# Variants of a minibinder against a Pseudomonadota thioredoxin family protein

The target is a thioredoxin family protein from Pseudomonadota.

Target sequence: MTVKVQVISQQPPGGRCNLYAGYAEALARQFGVEAEIVYSETRNAHGEGFPSLWLNGVALQPEDGLILMPADITAALDGMGISGAQVQGLAEALDAPLERMMEQAGKGGG

Starting binder sequence: MSREDVRRILEEEHDRIVRERIRKYGPEPYASASFRSFWNSVKYLFREAGPNPTEEDAEKIIEAGVFLIEFKLRLLLKRHLRRLAQ

A model of the two together, with the target as the first chain:
């Protein structure tokens, strides 16, 4: 069974949409699958709002209720029984989109 | 509390944490650390809460914001140490 990775994003994507797309890319690379990015004009079309990251048909929920962090994603995978060798290196790979977001605002400082 | 109040709280936390890190690791890793740069990096993540978030939403934004401040400052230290190893 392969891991299915999907992001529901607004068009054009905003900051969280871009972040979650980056998470999806890391997950897709980790599990050797392709991530699906679904763009919608309607905020409630998918029942979870924008943006949302889905693994195997389950919408991931951030612990703080606002922004998924790498730890939320690895905890969700662990709850699905995906851990150990299957996720080796994933936590660091998930940090990369967050690092890119921090750098990309066109400002080199901070 | 307003979005501007949340921003101000995060600015105070950012500057406090930067001062603590300067005391511990020195000023060089943080020479370019500014709240303006940080806020520009993350403000769109919080847009959905609107201009007047509920107290509960404001607490979540502050919690997420502090985590991201800490993450950014760890990144700056990591990059500095990497430069020194060259």
């Amino acid at each position: 069974m392969t891991v299915k990775v999907q992001v529901i994003s607004q068009q054009p994507p905003g900051g969280r949409c871009n972040l979650y797309a980056g998470y999806a890319e890391a997950l897709a690379r980790q599990f050797g699958v392709e991530a699906e990015i679904v763009y919608s004009e309607t905020r409630n079309a998918h029942g979870e709002g924008f943006p949302s990251l889905w693994l195997n048909g389950v919408a991931l929920q951030p612990e703080d209720g606002l922004i998924l962090m790498p730890a939320d994603i690895t905890a969700a995978l662990d709850g699905m029984g995906i851990s150990g060798a299957q996720v080796q290196g994933l936590a660091e790979a998930l940090d990369a989109p967050l690092e890119r977001m921090m750098e990309q605002a066109g400002k080199g400082g901070g | 509390m307003s979005r501007e109040d949340v921003r101000r709280i995060l600015e105070e936390e950012h500057d406090r944490i930067v001062r603590e890190r300067i005391r511990k690791y020195g000023p060089e890793p943080y020479a370019s650390a500014s709240f303006r740069s940080f806020w520009n990096s993350v403000k769109y993540l919080f847009r959905e809460a609107g201009p007047n978030p509920t107290e509960e939403d404001a607490e979540k934004i502050i919690e997420a914001g502090v985590f991201l401040i800490e993450f950014k400052l760890r990144l700056l230290l990591k990059r500095h140490l990497r430069r020194l190893a060259q």

All structures and binding outcomes described here are computational predictions, not measurements.

## E48N

Under E48N, the predicted affinity of the binder moves downward. In the starting design, E48 on binder helix 2 forms a salt bridge with target R16. Asparagine is shorter and uncharged, so losing that pairing is a likely cause, although the mutant cannot be placed on the target reliably enough to read its contacts. The starting sequence remains the working design.

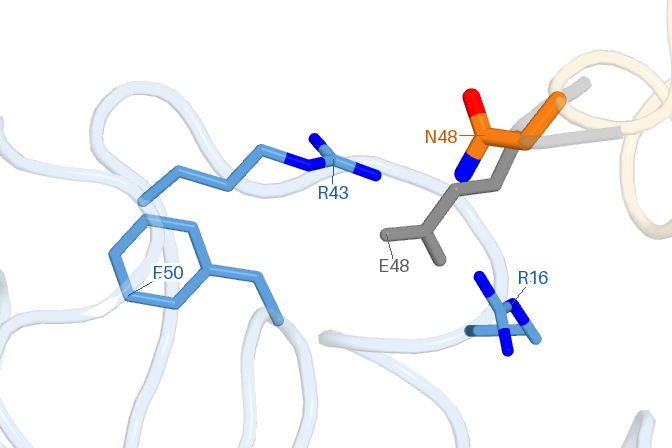
E48N beside target R16, R43 and F50, with the old side chain in gray, the new one in orange and target residues in blue. The close-ups each come from a single predicted structure, whose polar contacts are dashed; some don't hold up in repeat predictions, and the text doesn't count them.

## K60T

Carrying K60T, the binder is predicted to bind more weakly than the working design. K60, on helix 3, lies against target loop residues D64 and G65. A short, branched threonine may not reach this loop, but the mutant's binding position is too uncertain to confirm that. K60 stays.

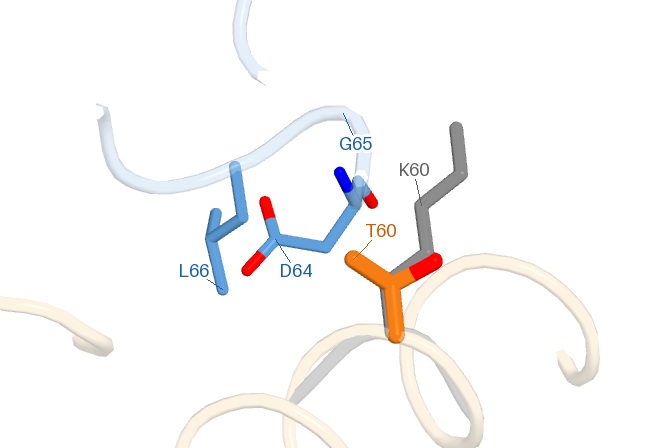
K60T laid onto the earlier design's pose, with target D64, G65 and L66.

## A64R

Here A64R keeps predicted binding about steady. Binder A64, on helix 3, only grazes target D64, I67 and M69. The mutant sits differently on the target, with the arginine resting against E99 and M102 and forming a salt bridge to E99. These contacts belong to another arrangement, so they are not simply added to the old interface. The change is not kept.

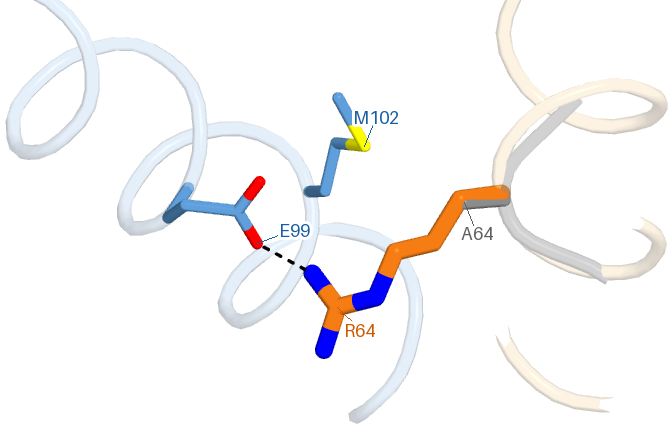
A64R with target E99 and M102, the old binder laid onto the new pose.

## L45Y and L68F

For the L45Y and L68F mutant, binding is expected to deteriorate. L45 on helix 2 contacts target R16, I67 and M101, while L68 on helix 3 meets the hydrophobic target residues M69, L98 and M102. Larger aromatic rings may crowd these sites, but the mutant yields no dependable complex, and the loss cannot be assigned to either change. Both leucines stay.

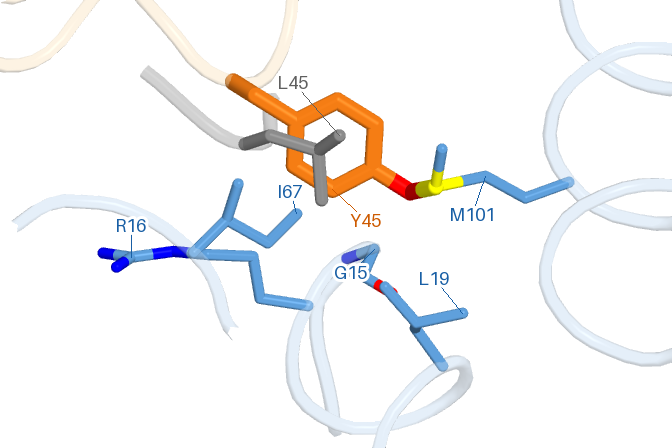
L45Y with target G15, R16, L19, I67 and M101.

## F67R

Under F67R, computed affinity moves sharply upward. F67 on helix 3 touches only target M69. The arginine keeps that contact, lies along target D64 and forms salt bridges with D64 and D72. It probably suits this site because its aliphatic stem can cover the methionine while its charged tip reaches the nearby carboxylates.

Elsewhere, binder A64 gains contact with target L66, R79 replaces K78 as the partner of target E99, and S41 loses its hydrogen bond to the target M102 backbone. Binder E63 also comes close to the like charge of target E63. This mutant becomes the working design.

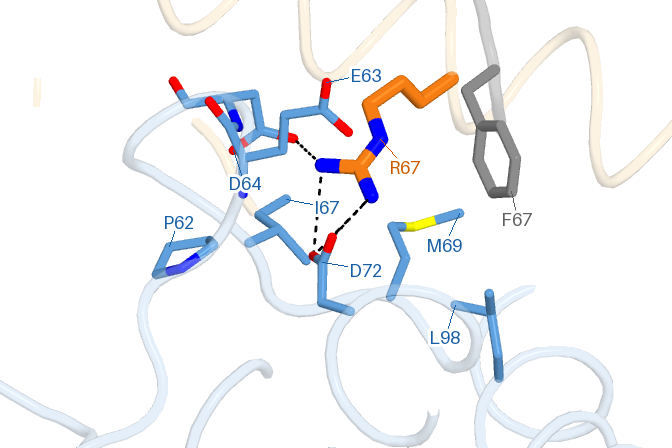
F67R among target residues including E63, D64, M69 and D72.

## E63K

Carrying E63K, the binder is predicted to be stronger than the working design. Both glutamate and lysine at this helix 3 position rest against target D64, but lysine removes the close approach of two negative charges at target E63. It forms no new salt bridge, so relief of repulsion is the likeliest explanation. The working design now carries F67R and E63K.

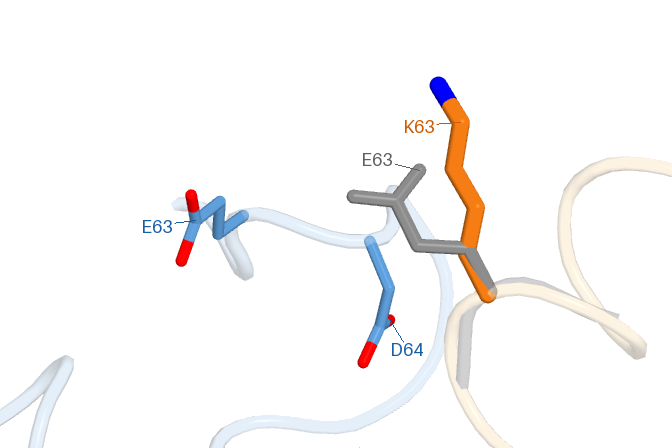
Binder change E63K beside target E63 and D64.

## F71H

Here F71H greatly lowers modelled binding. F71 on helix 3 lies across D95, L98, E99 and M102 of a target helix. Histidine keeps D95 and L98 and picks up M69, but loses E99 and M102, and binder Y44 parts from target M101. The smaller, more polar ring probably covers this patch less well. F71 is retained.

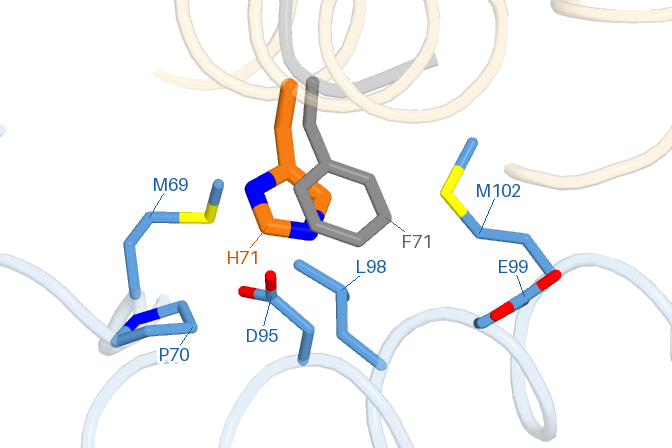
F71H with target M69, D95, L98, E99 and M102.

## S41V

For the S41V mutant, predicted binding persists essentially unchanged. S41 on helix 2 touches target M102, and valine adds A105. Binder N40 gains a hydrogen bond to the target G106 backbone and L68 reaches M102. Against this, binder V42 leaves M102, A64 leaves target L66, and E48 loses a salt bridge with target R43. The gains and losses may offset each other, and the change is set aside.

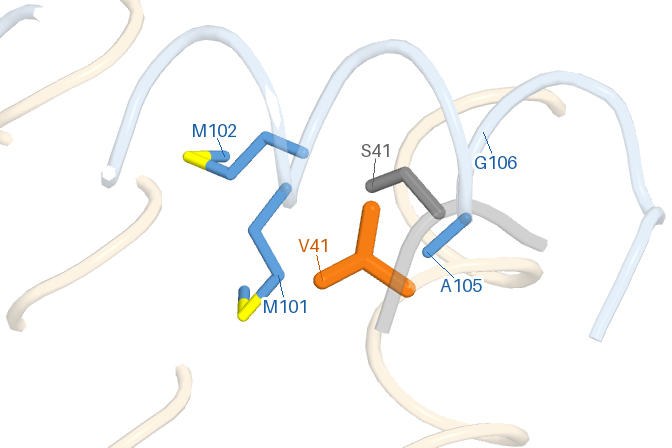
S41V with target M101, M102, A105 and G106.

## F71M

Under F71M, predicted affinity moves downward. Of the phenylalanine's target partners, methionine keeps only L98, giving up D95, E99 and M102 and touching P70 instead. Nearby packing shifts in both directions: binder S41 and F46 gain contacts, while F38, Y44 and L68 lose some. Hydrophobic character alone seems insufficient here, and the broad, flat ring probably matters. The working design keeps F71.

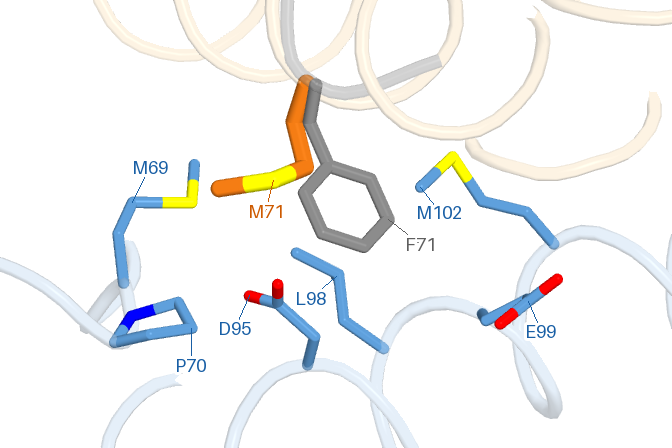
F71M with target P70, D95, L98, E99 and M102.

## F38E and S41I

Carrying F38E and S41I, the binder is expected to bind more strongly than the working design. Both positions are on helix 2. Residue 38 touches target M102 before and after, while isoleucine at 41 extends the serine's contact with M102 to M101 and A105. Binder S37 now meets M102 and A105, and N40 hydrogen bonds to the A105 backbone, although V42 and Y44 lose packing in this region.

Wider nonpolar coverage by I41 could help, as could a repositioning of the helix once the bulky F38 is gone. This mutant alone does not separate the two, and both changes enter the working design.

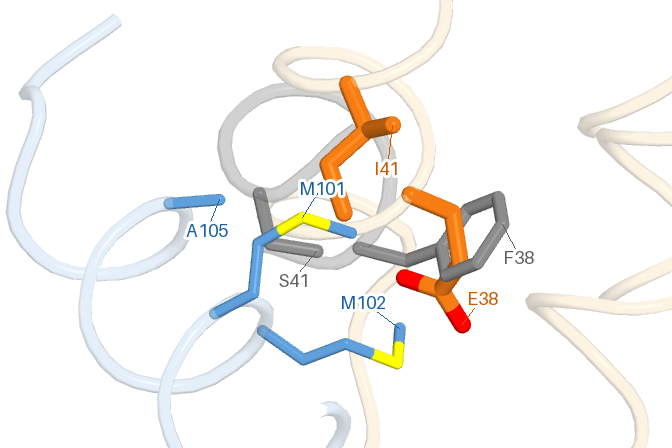
S41I and F38E with target M101, M102 and A105, the old binder laid onto the new pose.

## I41V

Here I41V keeps computed binding about steady. Valine holds target M102 but no longer reaches M101 or A105. Binder K72 also leaves M102, and R79 takes over target E99 from K78. The extra reach of isoleucine thus appears dispensable. Since valine also matches serine when F38 is present, this points indirectly to F38E as a contributor to the preceding gain. I41 stays.

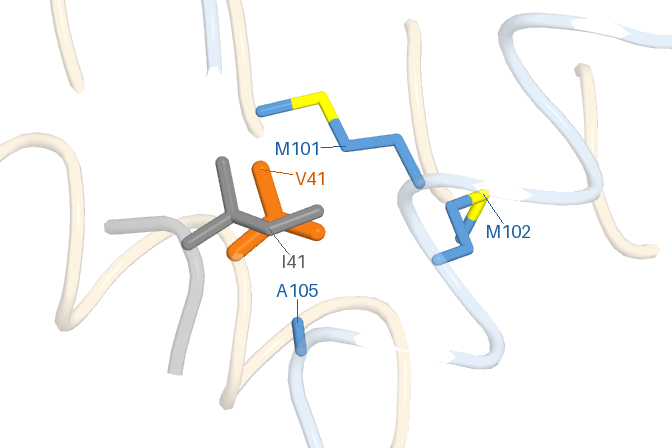
I41V with target M101, M102 and A105.

## R36N

For the R36N mutant, binding is predicted to remain much the same. R36 on helix 2 leans on target G106, whereas asparagine hydrogen bonds to the backbone of G106, G108 and G110. This glycine-rich end of the target is probably flexible, so bonds to it may return little once it has been ordered and stripped of water. The change is not adopted.

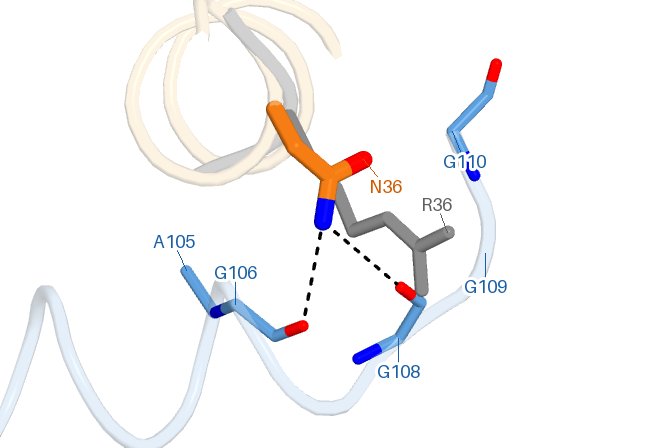
R36N with target A105, G106, G108, G109 and G110.

## S37L and I61W

Under S37L and I61W together, modelled affinity moves downward. S37 on helix 2 sits against target M102 and A105, yet the larger leucine only brushes them and G106. On helix 3, tryptophan contacts target L66 just as I61 does. Binder L45 replaces Y44 against target R16, and L68 loses target M102. Added bulk may unsettle the fit, but neither change is isolated as the cause, and neither is kept.

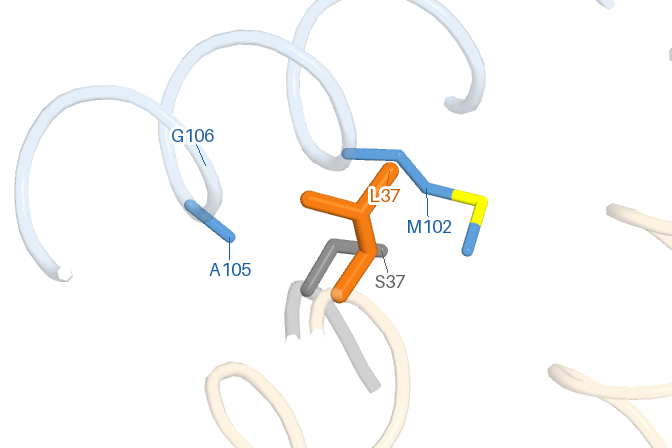
S37L with target M102, A105 and G106.

## S37G and L45F

Carrying S37G and L45F, the binder is predicted to be little different from the working design. Glycine gives up most of the serine's contact with target M102 and A105. Further along helix 2, L45 now only skims target R16 and L66, and phenylalanine settles against both and against I67. Binder A64 gains L66, while Y44 loses R16. The ring fits without an evident net benefit, and the pair is not carried forward.

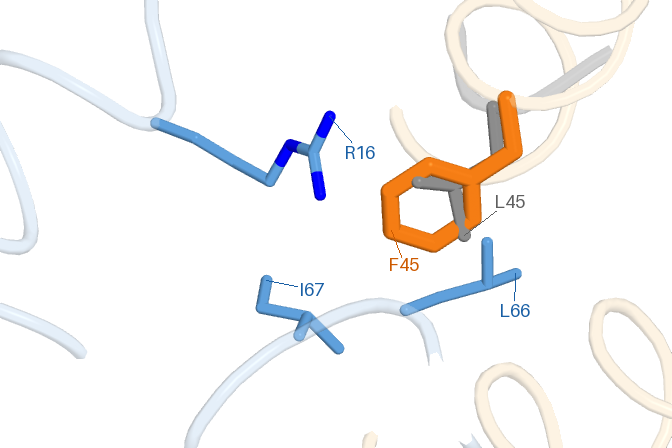
L45F with target R16, L66 and I67.

## L75V

Here L75V holds predicted binding roughly level. Leucine and valine at this helix 3 position both lie against target E99, and binder R79 adds a salt bridge to that glutamate. The shorter side chain appears sufficient for this contact but offers no advantage, so L75 remains.

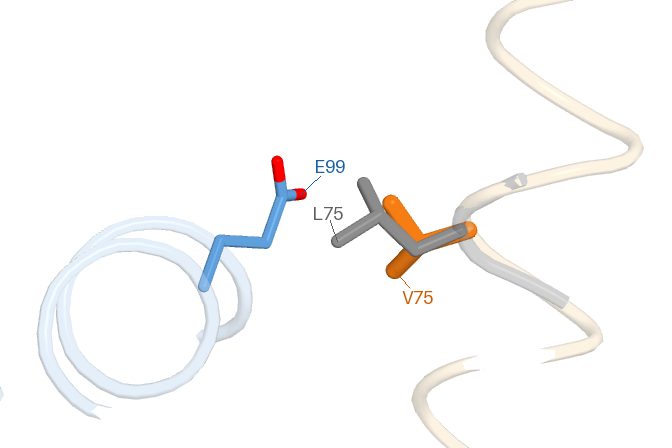
L75V beside target E99.

## F71Y

For the F71Y mutant, computed binding deteriorates. Tyrosine preserves contact with target D95, L98 and M102 and adds a hydrogen bond to the D95 backbone, but loses E99. The bond may not repay the cost of burying a hydroxyl and adjusting the ring. Together with the histidine and methionine mutants, this suggests a site that prefers a side chain both aromatic and nonpolar. F71 stays.

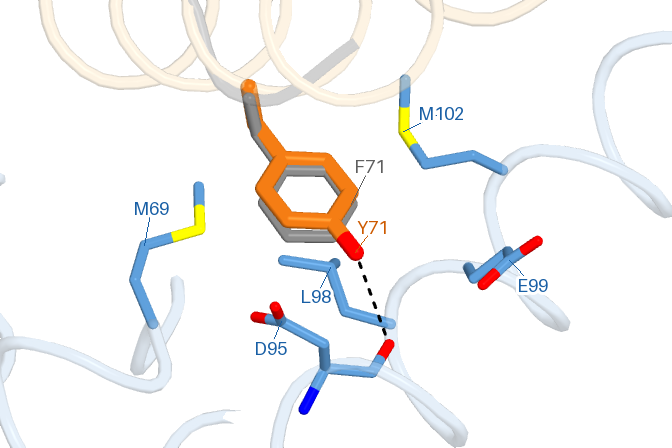
F71Y with target M69, D95, L98, E99 and M102.

## S37G

Under S37G alone, predicted affinity hardly moves. The serine's packing against target M102 and A105 fades to a marginal touch, and binder R79 replaces K78 at target E99. The serine side chain therefore seems to contribute little, which implies that L45F is also close to neutral in the earlier pair. The working design is unchanged.

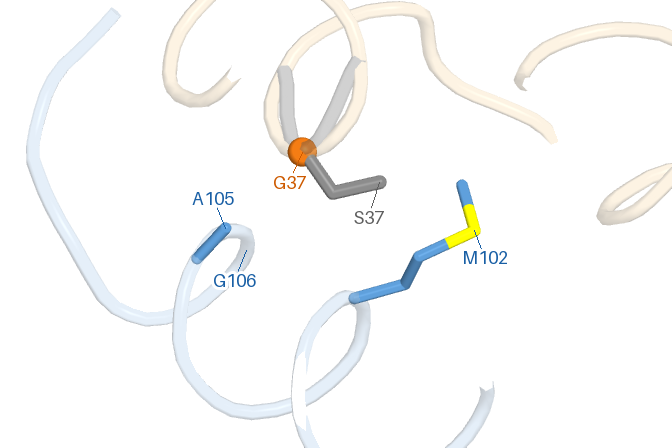
S37G with target M102, A105 and G106.

## N40T

Carrying N40T, the binder is expected to bind about as well as the working design. N40 on helix 2 hydrogen bonds to the backbone of target A105 and G109. Threonine keeps the bond and packing at A105 and drops the bond to G109, consistent with the glycine tail offering little. N40 is retained.

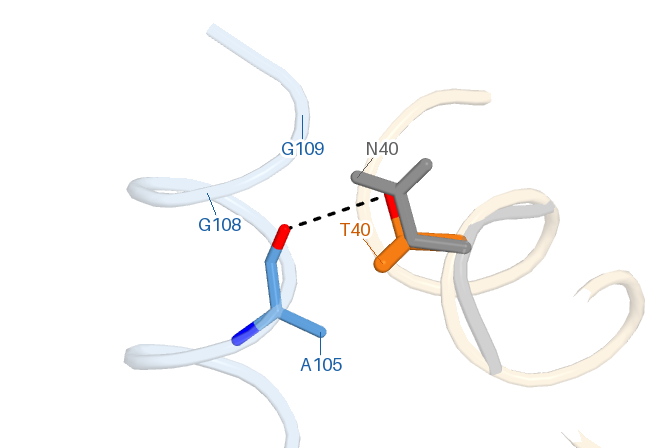
N40T with target A105, G108 and G109.

## K78A

Here K78A keeps modelled binding about steady. K78 on helix 3 forms salt bridges with target D95 and E99, whereas alanine makes no lasting contact. Binder R79 picks up E99, and R74 already pairs with D95, so neighbouring charges probably cover the loss. The change is not kept.

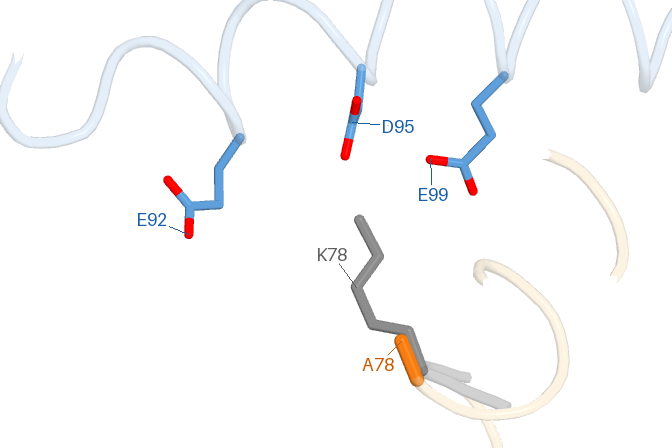
K78A with target E92, D95 and E99.

## The final design

The best design overall carries F38E, S41I, E63K and F67R. It is predicted to bind far better than the starting design, and its interface is modelled with confidence.

Final binder sequence: MSREDVRRILEEEHDRIVRERIRKYGPEPYASASFRSEWNIVKYLFREAGPNPTEEDAEKIIKAGVRLIEFKLRLLLKRHLRRLAQ

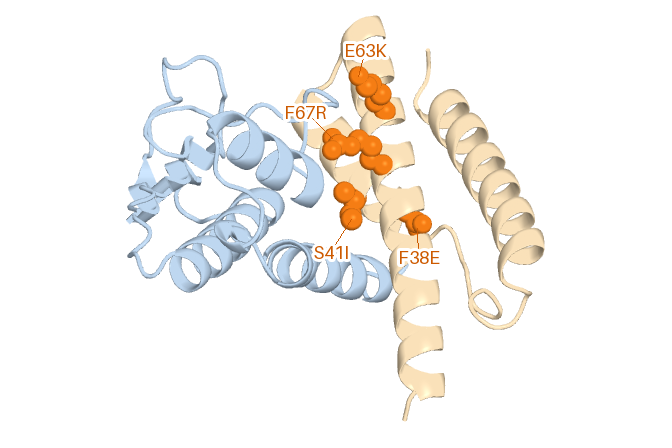
The whole final complex, with the target in pale blue, the binder in pale orange and side chains that differ from the start as orange spheres.

## What the predictions favor against this target

The predictions favor a binder that covers target M69, L98 and M102 with nonpolar side chains and meets the surrounding acidic residues with positive charge. On binder helix 3, phenylalanine is preferred at 71, with L68 packing beside it. Arginine at 67 gives the largest gain and, in the final complex, pairs with target E63, D64 and D72. Lysine suits position 63 better than glutamate. Binder R74, K78, R79 and R82 face target E92, D95, E99 and E103, with enough apparent overlap that K78 can be spared.

On helix 2, the favored combination is E38 with isoleucine or valine at 41, both positions facing target M102. Results on the starting design also support keeping glutamate at 48, opposite target R16, and lysine at 60 on helix 3, against the target loop around G65. Binder positions 36, 40 and 75 tolerate the changes tried, and extra hydrogen bonds to the target's glycine tail bring no predicted benefit.

The predictions disfavor histidine, methionine or tyrosine at 71, a negative charge at 63, and the shorter, neutral replacements E48N and K60T. They also argue against the paired increases in bulk L45Y with L68F and S37L with I61W.